Target, flagellar FliJ protein from Pseudomonadota: MFDWLRQLLLSAKARRELLEVLEHQAQAAKEQLNESLLLAHTATHPETKVTRLEFAKSKFAELQTIAAEHPRIRLTNEQEVDAAIKLLEEEFAQAGYYAMAEARRRQSVSAHVNLSQEAEKLLAINRERR

Starting antibody Fv, numbered sequentially along each chain: VH: QVQLQESGPGLVKPSETLSLTCTVSGFSLQVRVIHWVRQAPGKGLEWLGVIHSLGYAIYNTPFTSRLTISVDTSKNQFSLKLSSVTAADTAVYYCARDYQSNFSHWGQGTLVTVSS VL: EIVLTQSPDFQSVTPKEKVTITCRASQSISSSFHWYQQKPDQSPKLLIKHGSTLESGIPSRFSGSGSGTDFTLTINSLEAEDAATYYCQQNSQTSFTFGQGTKLEIK

All structures and binding outcomes here are computed by a structure prediction model, and none is measured experimentally.

## Heavy p.Ser101Thr

In a word, the prediction for heavy p.Ser101Thr is worse, so the starting design remains the incumbent. The serine, in CDR-H3, hydrogen-bonds to the backbone of target Thr42 and Ala43, whereas the mutant cannot be placed reliably on the target. Threonine keeps the hydroxyl, but its β-branched shape may fit poorly against this target loop.

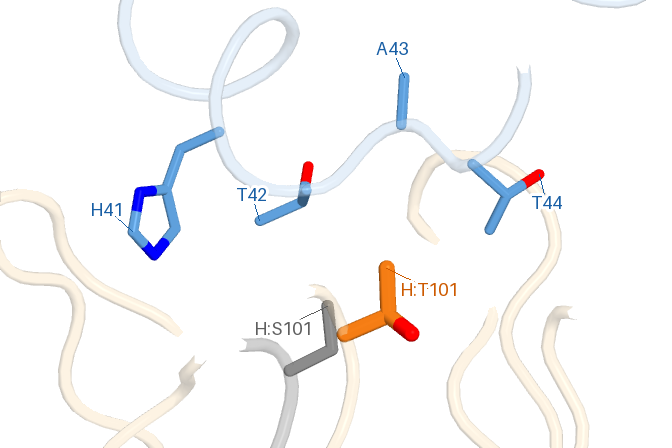
Heavy p.Ser101Thr, with the old side chain in gray, the new one in orange and target His41, Thr42, Ala43 and Thr44 in blue. In every panel, a dashed line is a polar contact in that particular model; some don't hold up in repeat predictions, and the text doesn't count them.

## Heavy p.Leu29Asn

The heavy p.Leu29Asn mutant is predicted to bind better and becomes the incumbent. The leucine, in CDR-H1, has no consistent target contact, and the asparagine only grazes target Leu87. Heavy Arg32 leaves target His41, and hydrogen bonds from heavy Ser101 to the target Thr42 backbone and from light Ser32 to target Thr44 disappear. These contacts do not explain the gain.

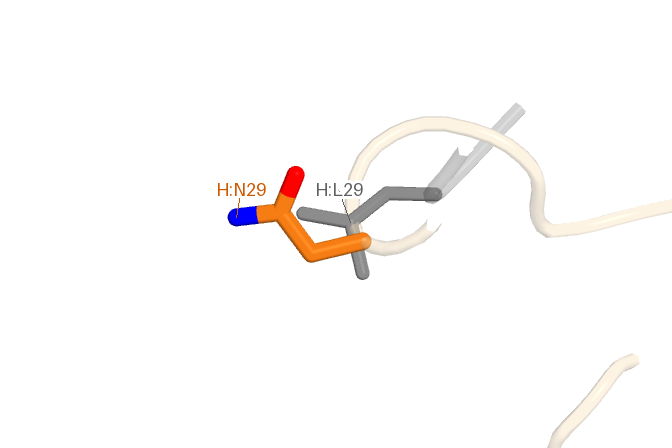
Heavy p.Leu29Asn, with no target residue near enough to show.

## Heavy p.His52Leu

When heavy p.His52Leu is modeled, the complex is greatly destabilized, and the incumbent stands. The histidine, in CDR-H2, rests against Leu37 and Leu38 on a target helix; with leucine, no dependable binding mode emerges. Although these neighbors are nonpolar, the site may require the flat ring or its polar nitrogens.

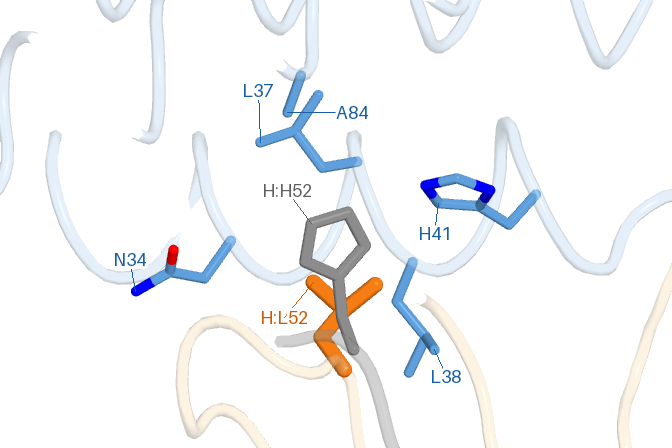
Heavy p.His52Leu with target Asn34, Leu37, Leu38, His41 and Ala84.

## Heavy p.Ile58Tyr

On this prediction, heavy p.Ile58Tyr would make binding much weaker, and it is not retained. The isoleucine, in CDR-H2, makes nonpolar contact with target Leu38, while the mutant's placement is uncertain. A large, rigid phenol plausibly crowds a space suited to an aliphatic side chain.

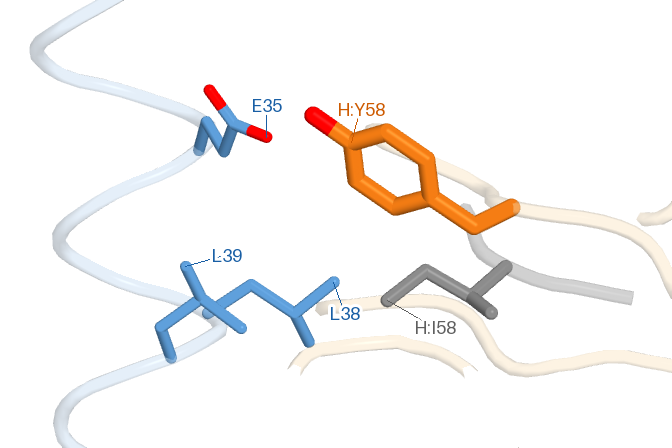
Heavy p.Ile58Tyr with target Glu35, Leu38 and Leu39.

## Heavy p.Tyr56Leu

As modeled, the heavy p.Tyr56Leu mutant looks like a far worse binder than the incumbent and is set aside. The tyrosine, in CDR-H2, lies against target Asn34, Glu35 and Leu38 and hydrogen-bonds to Glu35. The mutant yields no well-defined complex, possibly because leucine supplies neither the broad ring nor the hydroxyl that suit this partly polar helix surface.

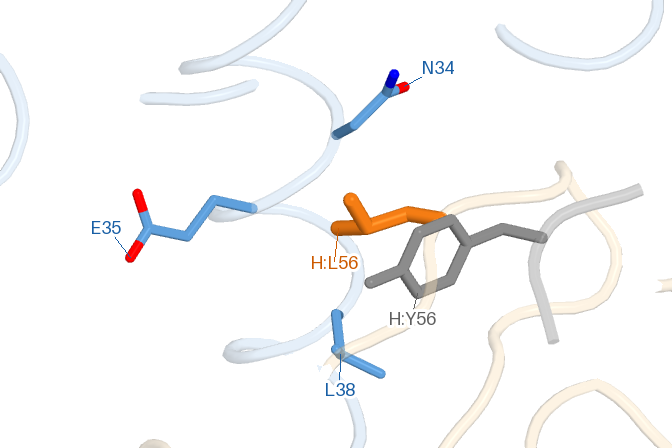
Heavy p.Tyr56Leu with target Asn34, Glu35 and Leu38.

## Heavy p.Val50Ile

The computed verdict on heavy p.Val50Ile is far worse, and valine stays. This CDR-H2 valine sits against target Leu38, but with isoleucine the Fv has no reliable orientation. Because the replacement adds only a methylene group, the result suggests very tight packing.

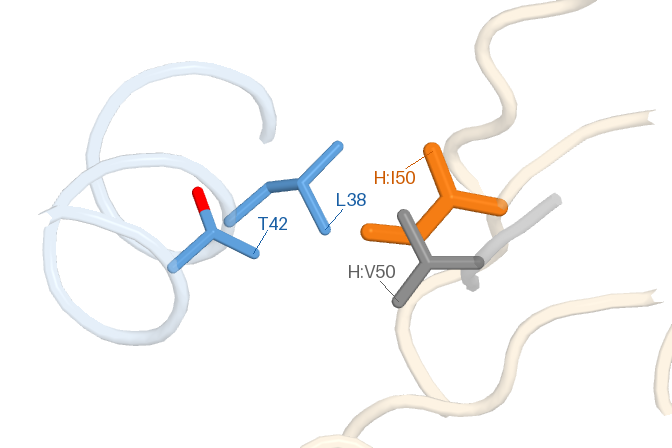
Heavy p.Val50Ile with target Leu38 and Thr42.

## Heavy p.Val50Tyr

The heavy p.Val50Tyr mutant is expected to bind far worse, leaving the incumbent unchanged. Valine's contact with target Leu38 gives way to a complex too uncertain to interpret. Aliphatic and aromatic enlargements both fare badly, which points to size as the likely constraint.

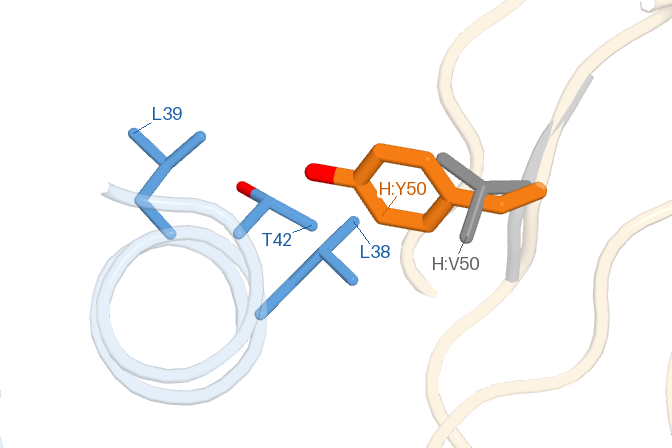
Heavy p.Val50Tyr, laid onto the incumbent's pose, with target Leu38, Leu39 and Thr42.

## Light p.Ser32Gly

With light p.Ser32Gly, the modeled complex is stabilized, and the replacement joins heavy Asn29 in the incumbent. The serine, in CDR-L1, presses against target Thr44, which glycine merely brushes. However, heavy Ser101 now contacts that threonine and light Ser31 hydrogen-bonds to it. Removing the side chain may let these neighbors settle closer to the target loop.

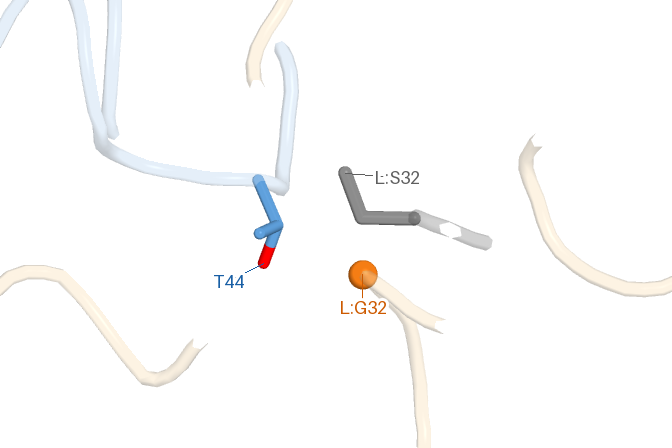
Light p.Ser32Gly with target Thr44.

## Heavy p.Asp98Gln

Heavy p.Asp98Gln is predicted to make binding much weaker and is not carried forward. The aspartate, in CDR-H3, has only marginal contact with target His41 and Thr42. Glutamine hydrogen-bonds to the target His41 backbone, but heavy Ser101 loses its own bond to that backbone. Heavy Gln30 also parts from target Leu87, and the salt bridge between heavy Arg32 and target Glu80 breaks. The longer, uncharged side chain may gain its bond by disturbing the wider fit.

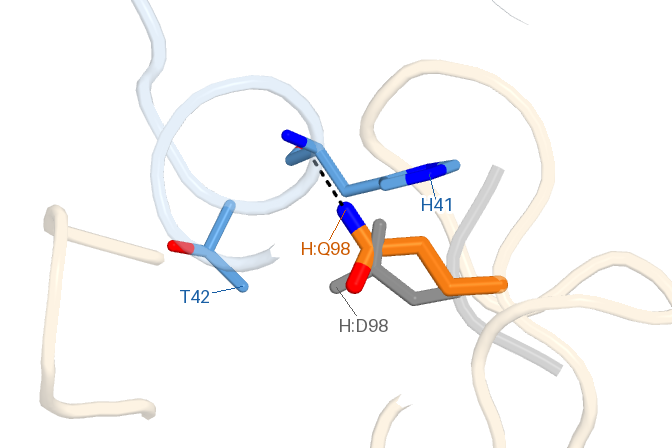
Heavy p.Asp98Gln with target His41 and Thr42.

## Heavy p.Asn29His

In the prediction, the heavy p.Asn29His mutant looks like a better binder than the incumbent and succeeds it, keeping light Gly32. Histidine, like asparagine, only skims target Leu87. Light Ser31 gains packing against target Thr44 as heavy Ser101 loses it, and heavy Arg32 loses its salt bridge to target Glu80. The contacts offer no clear explanation, though an indirect effect on CDR-H1 shape is possible.

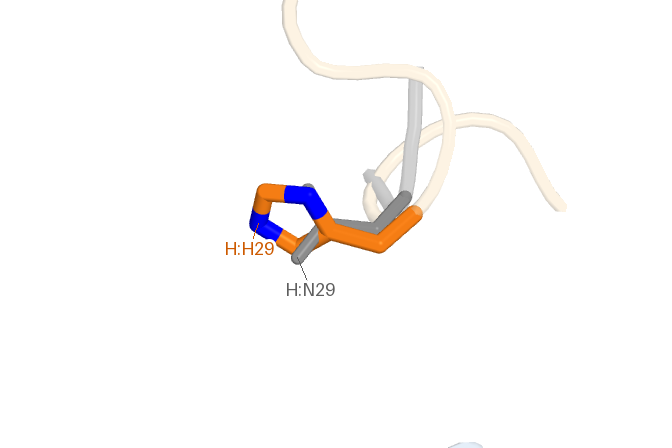
Heavy p.Asn29His, with no target residue close enough to draw.

## Heavy p.Val33Ile

In brief, the prediction for heavy p.Val33Ile is far worse, and the incumbent holds. The valine, in CDR-H1, nestles against target Leu38 and His41, about a helical turn apart. The mutant has no trustworthy placement, suggesting that here, as at heavy position 50, an extra methylene does not fit.

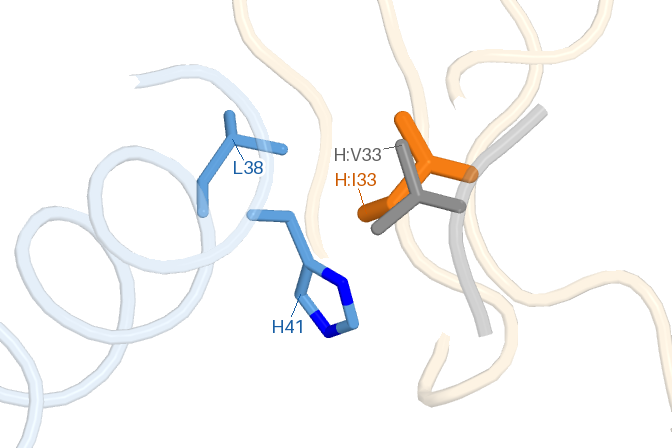
Heavy p.Val33Ile with target Leu38 and His41.

## Heavy p.Ser101Asn

The heavy p.Ser101Asn mutant is predicted to bind about as well as the incumbent, so serine is kept. Serine here hydrogen-bonds to target Lys49 and to the backbone of target His41 and Ala43. Asparagine preserves these bonds, also bonds to the target Thr42 backbone, and packs against target Thr44, while light Ser31 loses its packing there. The changes may offset one another. Since asparagine is tolerated, threonine's earlier penalty may reflect branching more than size, although the backgrounds differ.

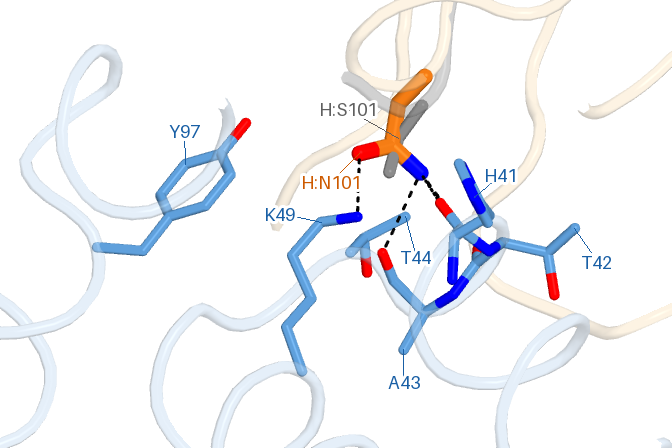
Heavy p.Ser101Asn with target His41, Thr42, Ala43, Thr44, Lys49 and Tyr97.

## Light p.Ser31Asn

When light p.Ser31Asn is modeled, the stability of the complex is essentially unaffected, and the incumbent remains. The serine, in CDR-L1, lies against target Thr44 and hydrogen-bonds to its backbone and side chain. Asparagine gives up the side-chain bond but adds contact with target His45, apparently an even exchange.

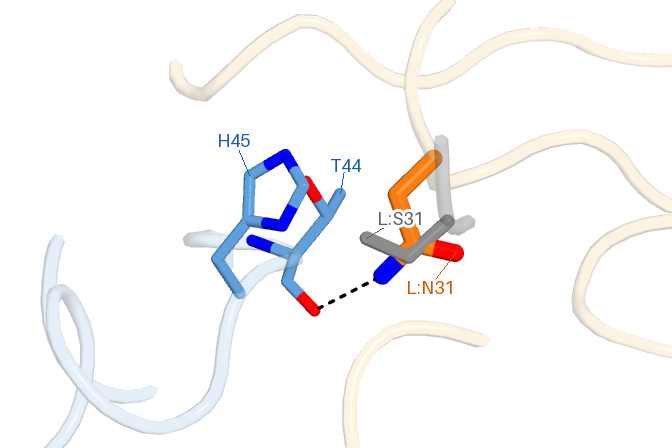
Light p.Ser31Asn with target Thr44 and His45.

## Heavy p.Ile58Leu

On this prediction, heavy p.Ile58Leu would make little difference to binding, and isoleucine is retained. Leucine maintains the contact with target Leu38 and also reaches target Asn126, without evident benefit. Together with the tyrosine result, this suggests that aliphatic character and moderate size matter more here than exact branching.

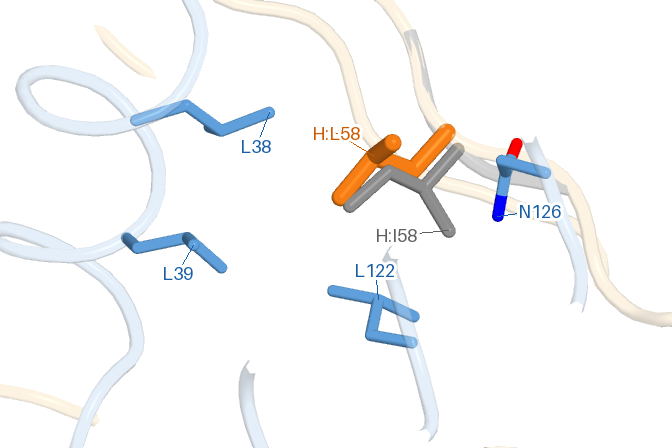
Heavy p.Ile58Leu, with the incumbent laid onto the mutant's pose, beside target Leu38, Leu39, Leu122 and Asn126.

## Light p.Ser92Gly

As computed, the light p.Ser92Gly mutant looks like neither a better nor a worse binder than the incumbent and is not adopted. The serine, in CDR-L3, scarcely reaches target Thr42 and Thr44, and glycine makes no persistent contact. Light Ser31 gains a hydrogen bond to target His45. The removed side chain appears to contribute little.

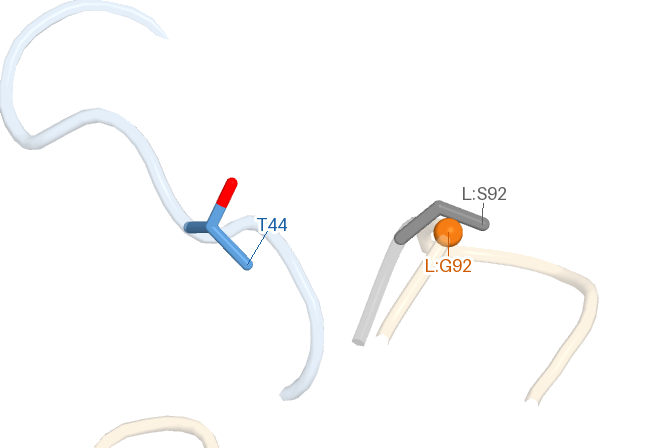
Light p.Ser92Gly with target Thr44.

## Final design and target preferences

The best design overall carries heavy p.Leu29His and light p.Ser32Gly. It is predicted to bind far better than the starting Fv, and its interface is modeled with confidence.

Final Fv: VH: QVQLQESGPGLVKPSETLSLTCTVSGFSHQVRVIHWVRQAPGKGLEWLGVIHSLGYAIYNTPFTSRLTISVDTSKNQFSLKLSSVTAADTAVYYCARDYQSNFSHWGQGTLVTVSS VL: EIVLTQSPDFQSVTPKEKVTITCRASQSISSGFHWYQQKPDQSPKLLIKHGSTLESGIPSRFSGSGSGTDFTLTINSLEAEDAATYYCQQNSQTSFTFGQGTKLEIK

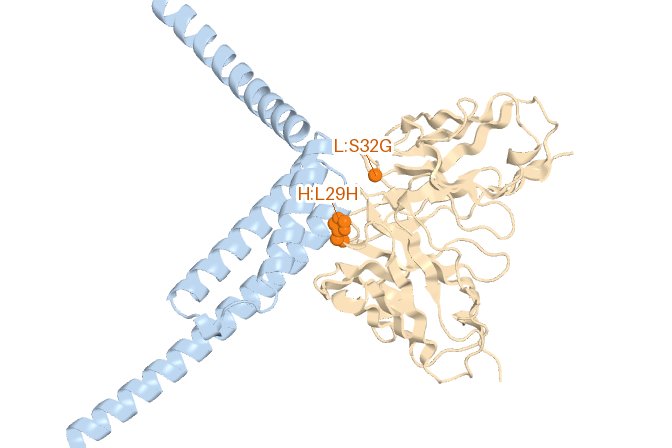
The whole final complex, with the target in pale blue, the Fv in pale orange and side chains that differ from the start as orange spheres.

The predictions favor a close-fitting cluster around target Leu38, formed by heavy Val33, Val50, His52, Tyr56 and Ile58. Within it, they prefer compact valines at 33 and 50, histidine at 52, a tyrosine at 56 that can hydrogen-bond to target Glu35, and isoleucine or leucine at 58.

From target His41 to His45, they favor small polar partners: serine or asparagine at heavy 101 and light 31, with glycine at light 32. Light Ser30, Gln93 and Phe96 also engage this stretch, while heavy Gln30, Arg32, Leu54 and Tyr99 cover the helical surface from target Glu80 to Glu91; preferences at these positions are untested. At heavy 29, which hardly meets the target, the polar residues tried fare better than leucine, and histidine best.

The predictions disfavor enlarging heavy Val33 or Val50, putting tyrosine at heavy 58, exchanging the rings at heavy 52 or 56 for leucine, and introducing threonine at heavy 101. They also favor aspartate over glutamine at heavy 98, where a new hydrogen bond comes with losses elsewhere in the interface.